Scientist: A lone aspartate stands among alanines and glycines in this site on a ProQ/FinO domain-containing protein from Rhizobium fredii.

The target is: MPTAKQRKSPTELFQLLSAKWPAAFNAVEPKPLKIGILRDIRAGQHEMSEEELERALRVHTKTGKYLVSIVAGAPRVDLKGNPSGEVSEADAAGAKGILGARMARE

The starting minibinder, 66 residues long, is: SEEERRQRRLRRLVRQFRRIRRKLRKKGFSEKQIKNILRGLLSPRRTIEDYDEEFVDEFFKELAKQ

In silico complex, binder last:
Amino acid sequence: MPTAKQRKSPTELFQLLSAKWPAAFNAVEPKPLKIGILRDIRAGQHEMSEEELERALRVHTKTGKYLVSIVAGAPRVDLKGNPSGEVSEADAAGAKGILGARMARE
Amino acid sequence: SEEERRQRRLRRLVRQFRRIRRKLRKKGFSEKQIKNILRGLLSPRRTIEDYDEEFVDEFFKELAKQ
Repeated sequence: MPTAKQRKSPTELFQLLSAKWPAAFNAVEPKPLKIGILRDIRAGQHEMSEEELERALRVHTKTGKYLVSIVAGAPRVDLKGNPSGEVSEADAAGAKGILGARMARE
Repeated sequence: SEEERRQRRLRRLVRQFRRIRRKLRKKGFSEKQIKNILRGLLSPRRTIEDYDEEFVDEFFKELAKQ
């Protein structure tokens, strides 16, 4: 298959998001993100495709640091860092489920 | 249309999660553990995709059908 394609890694893509919206995207001290924030990102930039944004956000939201931040009642942040909703009990239980499953390795 | 797009997203997500559920069952996780894990996997997707509560309810209902 004769295709050559330069692809940015999810880490590189997340770094672009963090540079543009540092109040929302911080891998060192992540905050719960507004539900549907991808729509806001698409409205505010056109350099990254929807697929690239999805890849970057999926990797970020799967990190242990992000999952630890998913505590019931914690505020979610929009692109400007303003409160926009909060973490539900169900979301918190799910984050604990993922963290627990990782500790119970094969 | 928007409804057709919504239903395609729903079907795609259900198929993906059925594959994940099958793998977790093969690894020996309990049904309670699997339920929590799948809910935890869905939460980031809601952050990305802006799923409302009706979509989530439909998702779990369809997932339960096998």

How do they meet?

Colleague: All structures and binding effects here are computed, not measured. That aspartate, target D91, hydrogen-bonds to binder S43. The binder's second helix lies against target A90, G97 and I98, and its T47 makes backbone hydrogen bonds with target G36 and I37.

Scientist: What does P44->Q do in the binder?

Colleague: Computed binding holds level, so the start remains the incumbent. Proline rests on target T61, while the longer, polar glutamine only grazes target T61, Y66, L67 and I70.

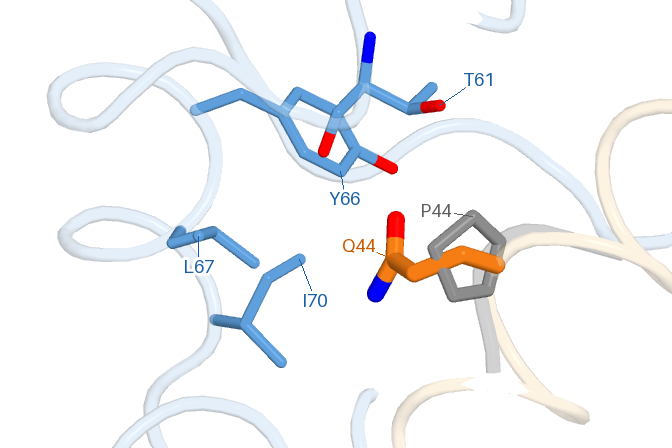
P44->Q is shown with the old side chain gray, the new one orange, and target T61, Y66, L67 and I70 blue. Here and below, any dashes link polar atoms that lie close in one sampled model; the text follows the consensus of the predictions, so the two can differ.

Scientist: And L41->F + T47->Y, both in the second helix?

Colleague: Computed binding goes up, making this the incumbent. Phenylalanine keeps leucine's contact with target I98. Tyrosine trades threonine's contact with target L33 for L38, L57 and T61, and extends the backbone bonding to L38. The rings may bury more hydrophobic surface, though neither replacement can be credited alone.

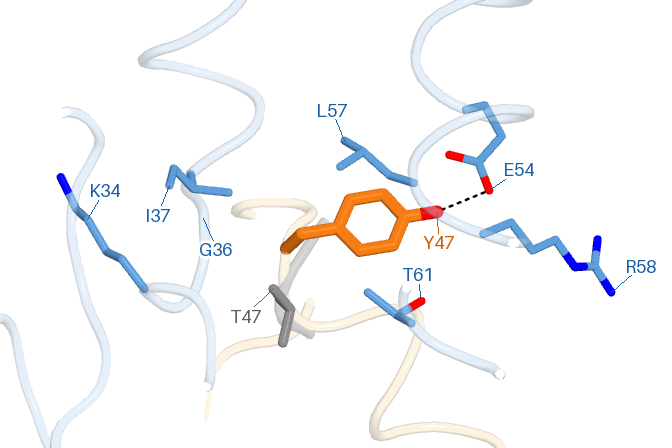
T47->Y is shown with target G36, I37, L57 and T61.

Scientist: What about N36->E + Y47->I?

Colleague: Computed binding is about unchanged, and the incumbent stays. Asparagine lies against target A93, which glutamate only skims. Isoleucine keeps the backbone bonds but exchanges tyrosine's packing for target L33. Two like-charge pairings with the target also disappear, so gains and losses may cancel.

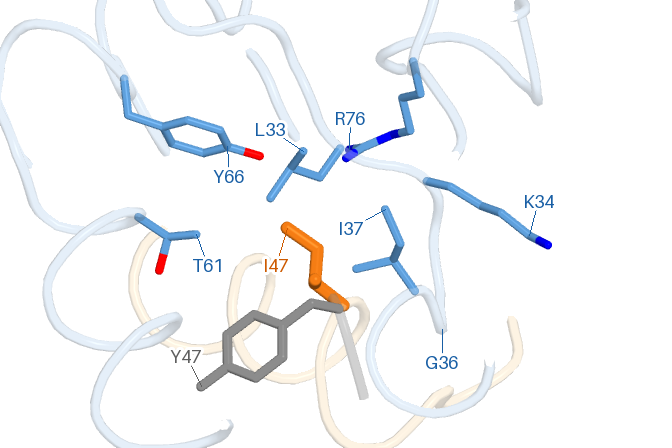
Y47->I appears with target L33, G36, I37 and T61.

Scientist: How does E53->S fare, in the third helix?

Colleague: Computed binding goes down. Serine makes no lasting contact and removes a negative charge near target D91, which might seem helpful. However, the incumbent's salt bridge from binder R39 to target D91 is also lost, a possible cause.

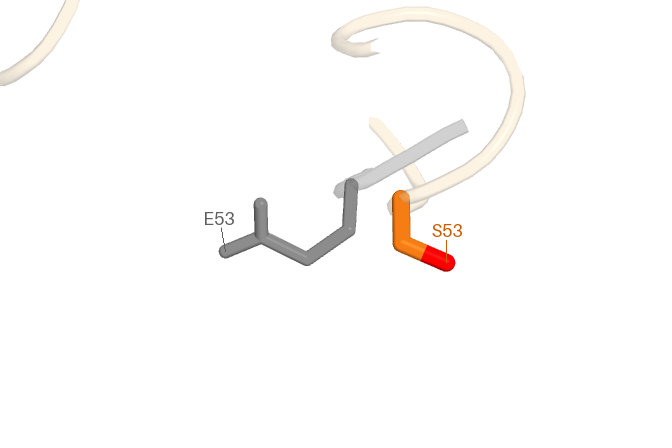
E53->S is shown with the old binder laid onto the new pose and no target residue near enough to draw.

Scientist: And E53->K?

Colleague: Again computed binding goes down. Lysine might be expected to suit target D91 better than glutamate does, but the binder has no reliable placement, so contacts cannot explain the result.

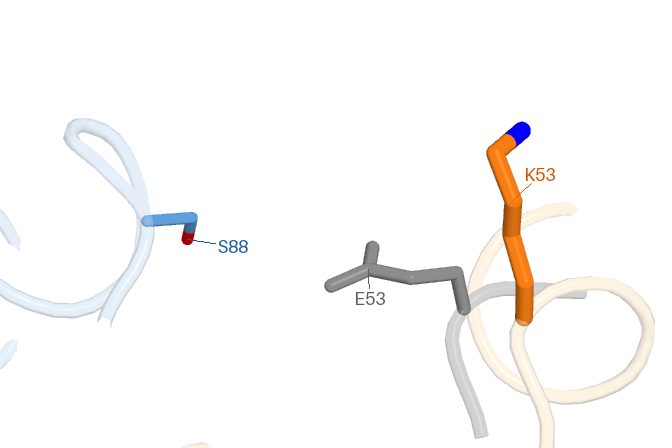
E53->K is laid onto the earlier design's pose near target S88.

Scientist: What comes of I37->V + R39->K?

Colleague: This step sends computed binding down, leaving the pose uncertain. In the incumbent, isoleucine covers target G97 and A101, and arginine bridges to target D91. Both replacements keep their chemical class but shorten the side chain, so reach may matter.

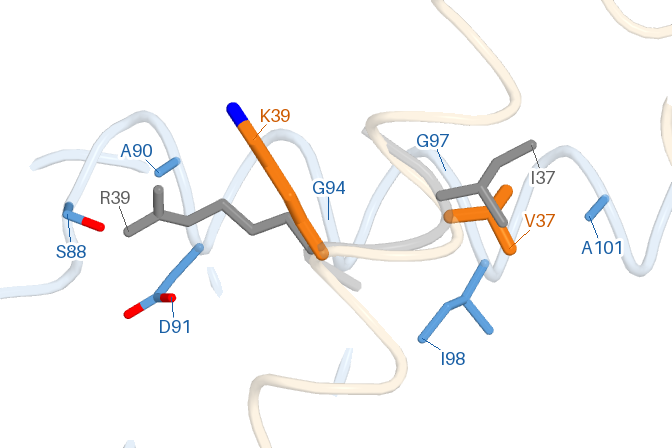
I37->V + R39->K is drawn with target A90, D91, G97 and A101.

Scientist: And R39->E + D52->M?

Colleague: Computed binding goes far down, with no dependable pose. Binder D52, in a loop, has no stable contact to lose. Glutamate in place of the arginine facing target D91 plausibly turns attraction into repulsion, though methionine may contribute.

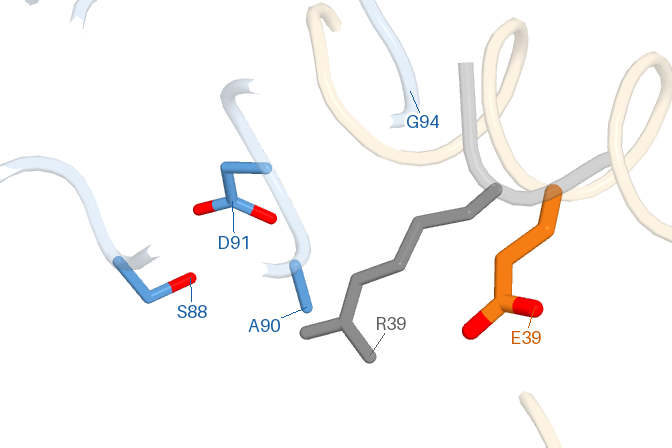
R39->E is shown beside target A90, D91 and G94.

Scientist: What happens with F41->H + E53->F?

Colleague: Computed binding goes down, and the binder's position becomes unclear. Histidine is more polar than phenylalanine and may suit target I98 less well. Yet the other replacements of binder E53 also hurt, so either change could be responsible.

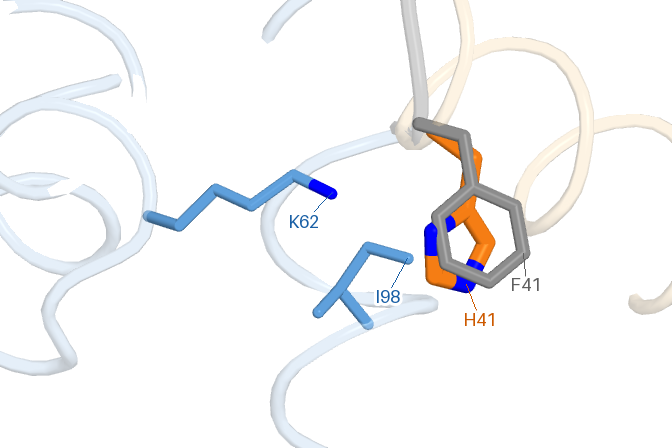
F41->H appears with target K62 and I98.

Scientist: How about R46->W + Y47->S?

Colleague: Down goes computed binding, without a trustworthy pose. The incumbent's arginine touches target I35 and pairs with D91, while its tyrosine meets target L38, L57 and T61. Losing the charge, the tyrosine ring or both could account for it.

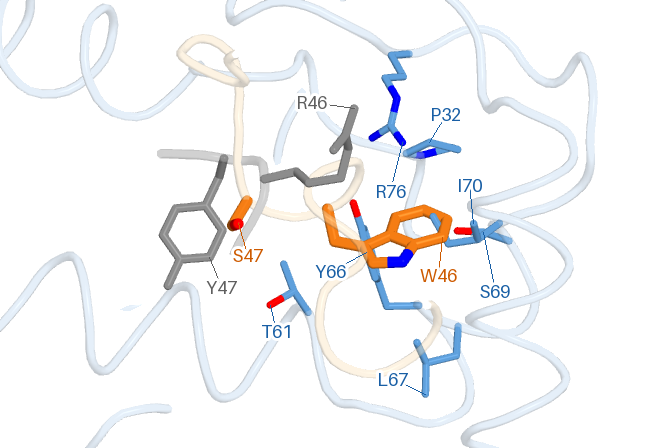
R46->W + Y47->S is laid onto the earlier design's pose near target T61, Y66 and R76.

Scientist: And N36->F + E49->Y?

Colleague: Computed binding goes down sharply. Asparagine contacts target A93, and the loop glutamate lies against target R39 while pairing with target R42. Tyrosine cannot supply that charge, but with no settled pose this explanation is tentative.

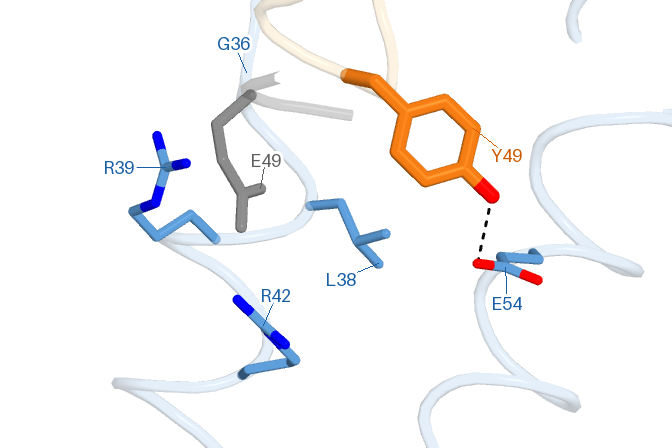
E49->Y is drawn with target L38, R39 and R42.

Scientist: What does N36->D + D50->P give?

Colleague: Computed binding goes up, and both replacements enter the incumbent. Binder D36 keeps the contact with target A93. In the loop, proline rests on target G36, where the previous incumbent's aspartate has no steady partner. Proline may also stiffen the loop, but the two effects are not separated.

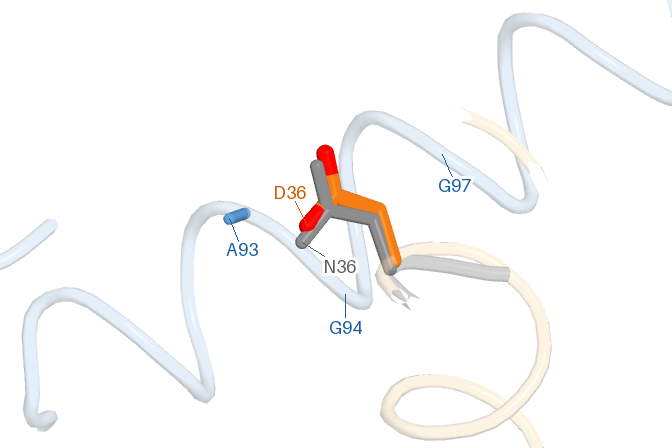
N36->D is shown with target A93, G94 and G97.

Scientist: And S43->T + P44->Y?

Colleague: The pair takes computed binding up and is carried forward. Threonine preserves serine's hydrogen bond to target D91. Where proline only brushes target T61, tyrosine reaches target L57 and R58 and bonds to the E54 backbone. Binder E49 also gains a salt bridge with target R39, and binder P50 packs against that arginine, so the benefit may be distributed.

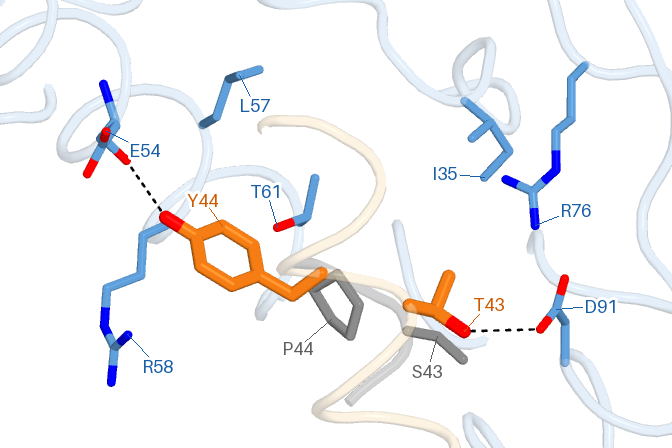
S43->T + P44->Y appears with target E54, L57, R58 and D91.

Scientist: What about Y47->N + P50->D?

Colleague: Computed binding goes down steeply, and no convincing pose remains. By now binder Y47 nestles among target L33, I35, T61 and Y66, hydrogen-bonding to Y66 and R76. Binder P50 covers target I35, G36 and R39. Small polar side chains probably cannot replace that packing.

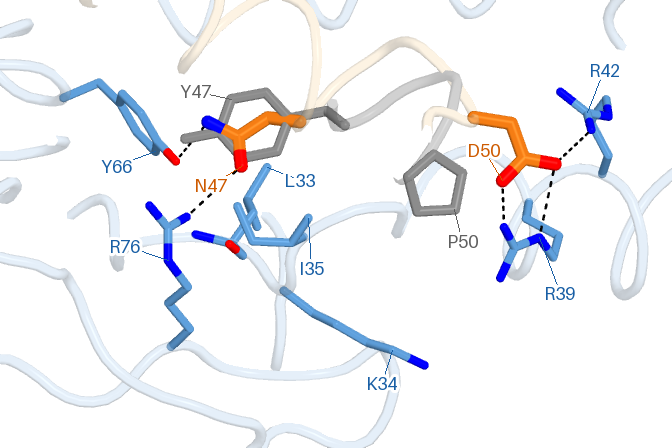
Y47->N + P50->D is drawn with target L33, I35, R39, Y66 and R76.

Scientist: How does G40->A fare?

Colleague: Computed binding goes down. Alanine presses on target G94 and I98, which this second-helix glycine scarcely reaches, but binder E49 loses its bridge to target R39. The added methyl may disturb a close fit between helices.

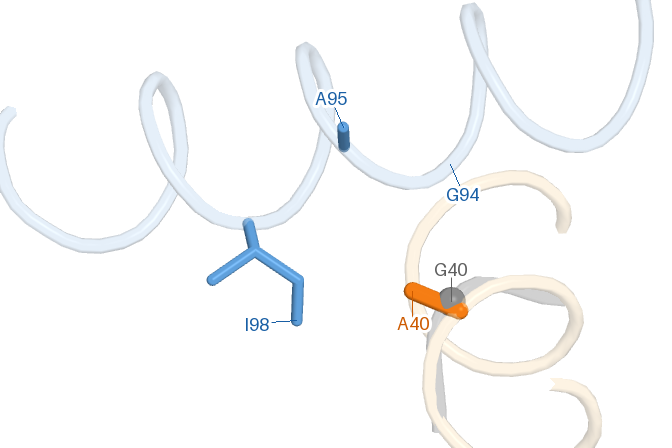
G40->A is shown with target G94, A95 and I98.

Scientist: And F41->W + R46->W?

Colleague: This sends computed binding far down. Binder W41 still meets target I98, but W46 loses arginine's contact with target I35 and its backbone bond to G36. The binder shifts, gaining some packing while losing hydrogen bonds to target D91 and E54. The extra bulk may not fit the original arrangement.

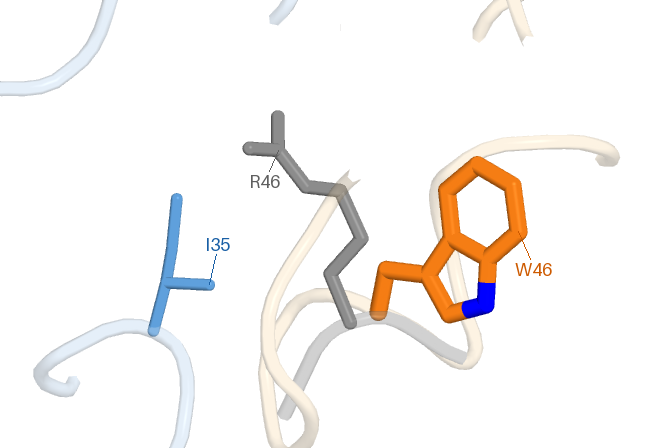
R46->W appears beside target I35.

Scientist: What follows from R39->L + I48->V?

Colleague: Computed binding goes down a long way. Valine retains isoleucine's contacts with target L38 and E54. Leucine hardly reaches target A90 and cannot bridge to D91. Binder R46 pairs with that aspartate instead, apparently without compensating, and binder E49 loses its bridge. Removing the arginine is the likelier cause.

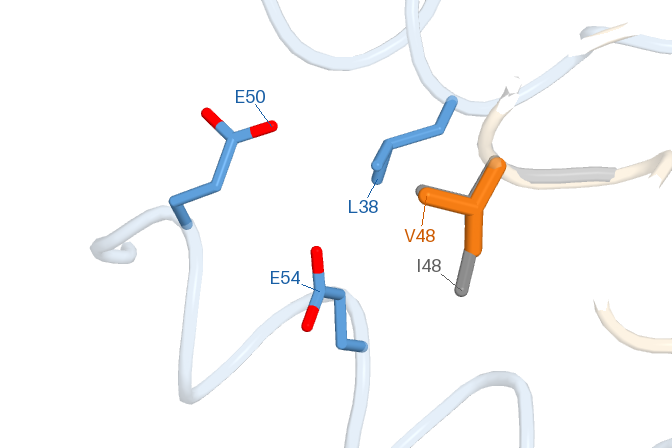
I48->V is drawn with target L38, E50 and E54.

Scientist: And T43->H?

Colleague: Computed binding goes down heavily, although histidine, like threonine, bonds to target D91. Binder Y44 loses its bond to target E54, binder Y47 its contact with target I35, and binder E49 its salt bridge. The larger ring seems to unsettle its neighbours.

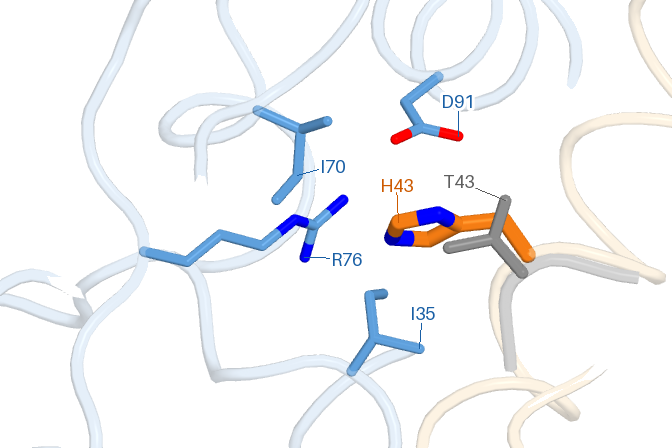
T43->H is shown with target I35, I70, R76 and D91.

Scientist: What does Y44->W do?

Colleague: Computed binding goes up, giving a new incumbent. Tryptophan gives up tyrosine's contacts with target E54, L57 and R58, bonds to the backbone of target T61, and lies against T61, K62 and I98. Its broad ring and NH donor appear well suited to spanning these target helices.

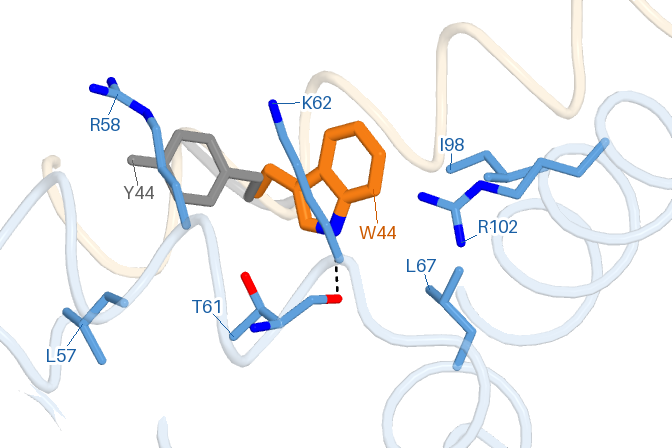
Y44->W appears with target L57, R58, T61, K62 and I98.

Scientist: Which design is best overall?

Colleague: That one, carrying N36->D + L41->F + S43->T + P44->W + T47->Y + D50->P. Its computed binding is far above the start's, and its interface is confidently predicted.

Its sequence is: SEEERRQRRLRRLVRQFRRIRRKLRKKGFSEKQIKDILRGFLTWRRYIEPYDEEFVDEFFKELAKQ

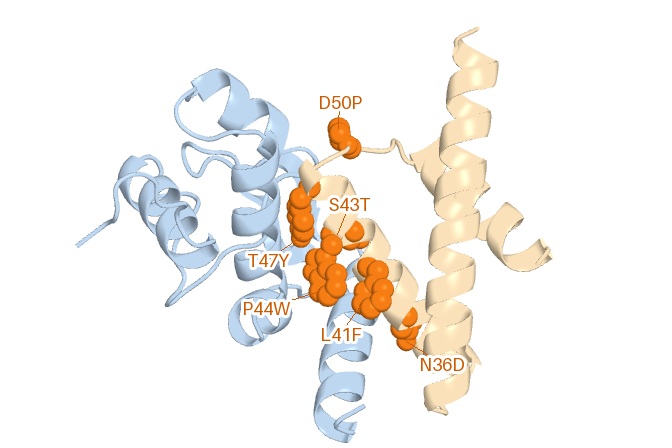
The final complex shows the target in pale blue, the binder in pale orange, and side chains that differ from the start as orange spheres.

Scientist: So what does this target want from a binder?

Colleague: The predictions favor aromatics on the binder's second helix: F41 against target I98, W44 between target T61 and I98, and Y47 beside target Y66 and R76. They favor backbone bonds from binder positions 46 and 47 to target G36 through L38. Target D91 is best served by arginine at binder position 39 and a small hydroxyl side chain at 43. In the binder's loop, glutamate at 49 and proline at 50 suit target R39.

They argue against enlarging binder G40, putting histidine at 43 or replacing binder E53. Designs that remove binder R39, put tryptophan at 46 or leave a small polar residue at 47 also lose predicted binding, though each of those replacements comes paired with another.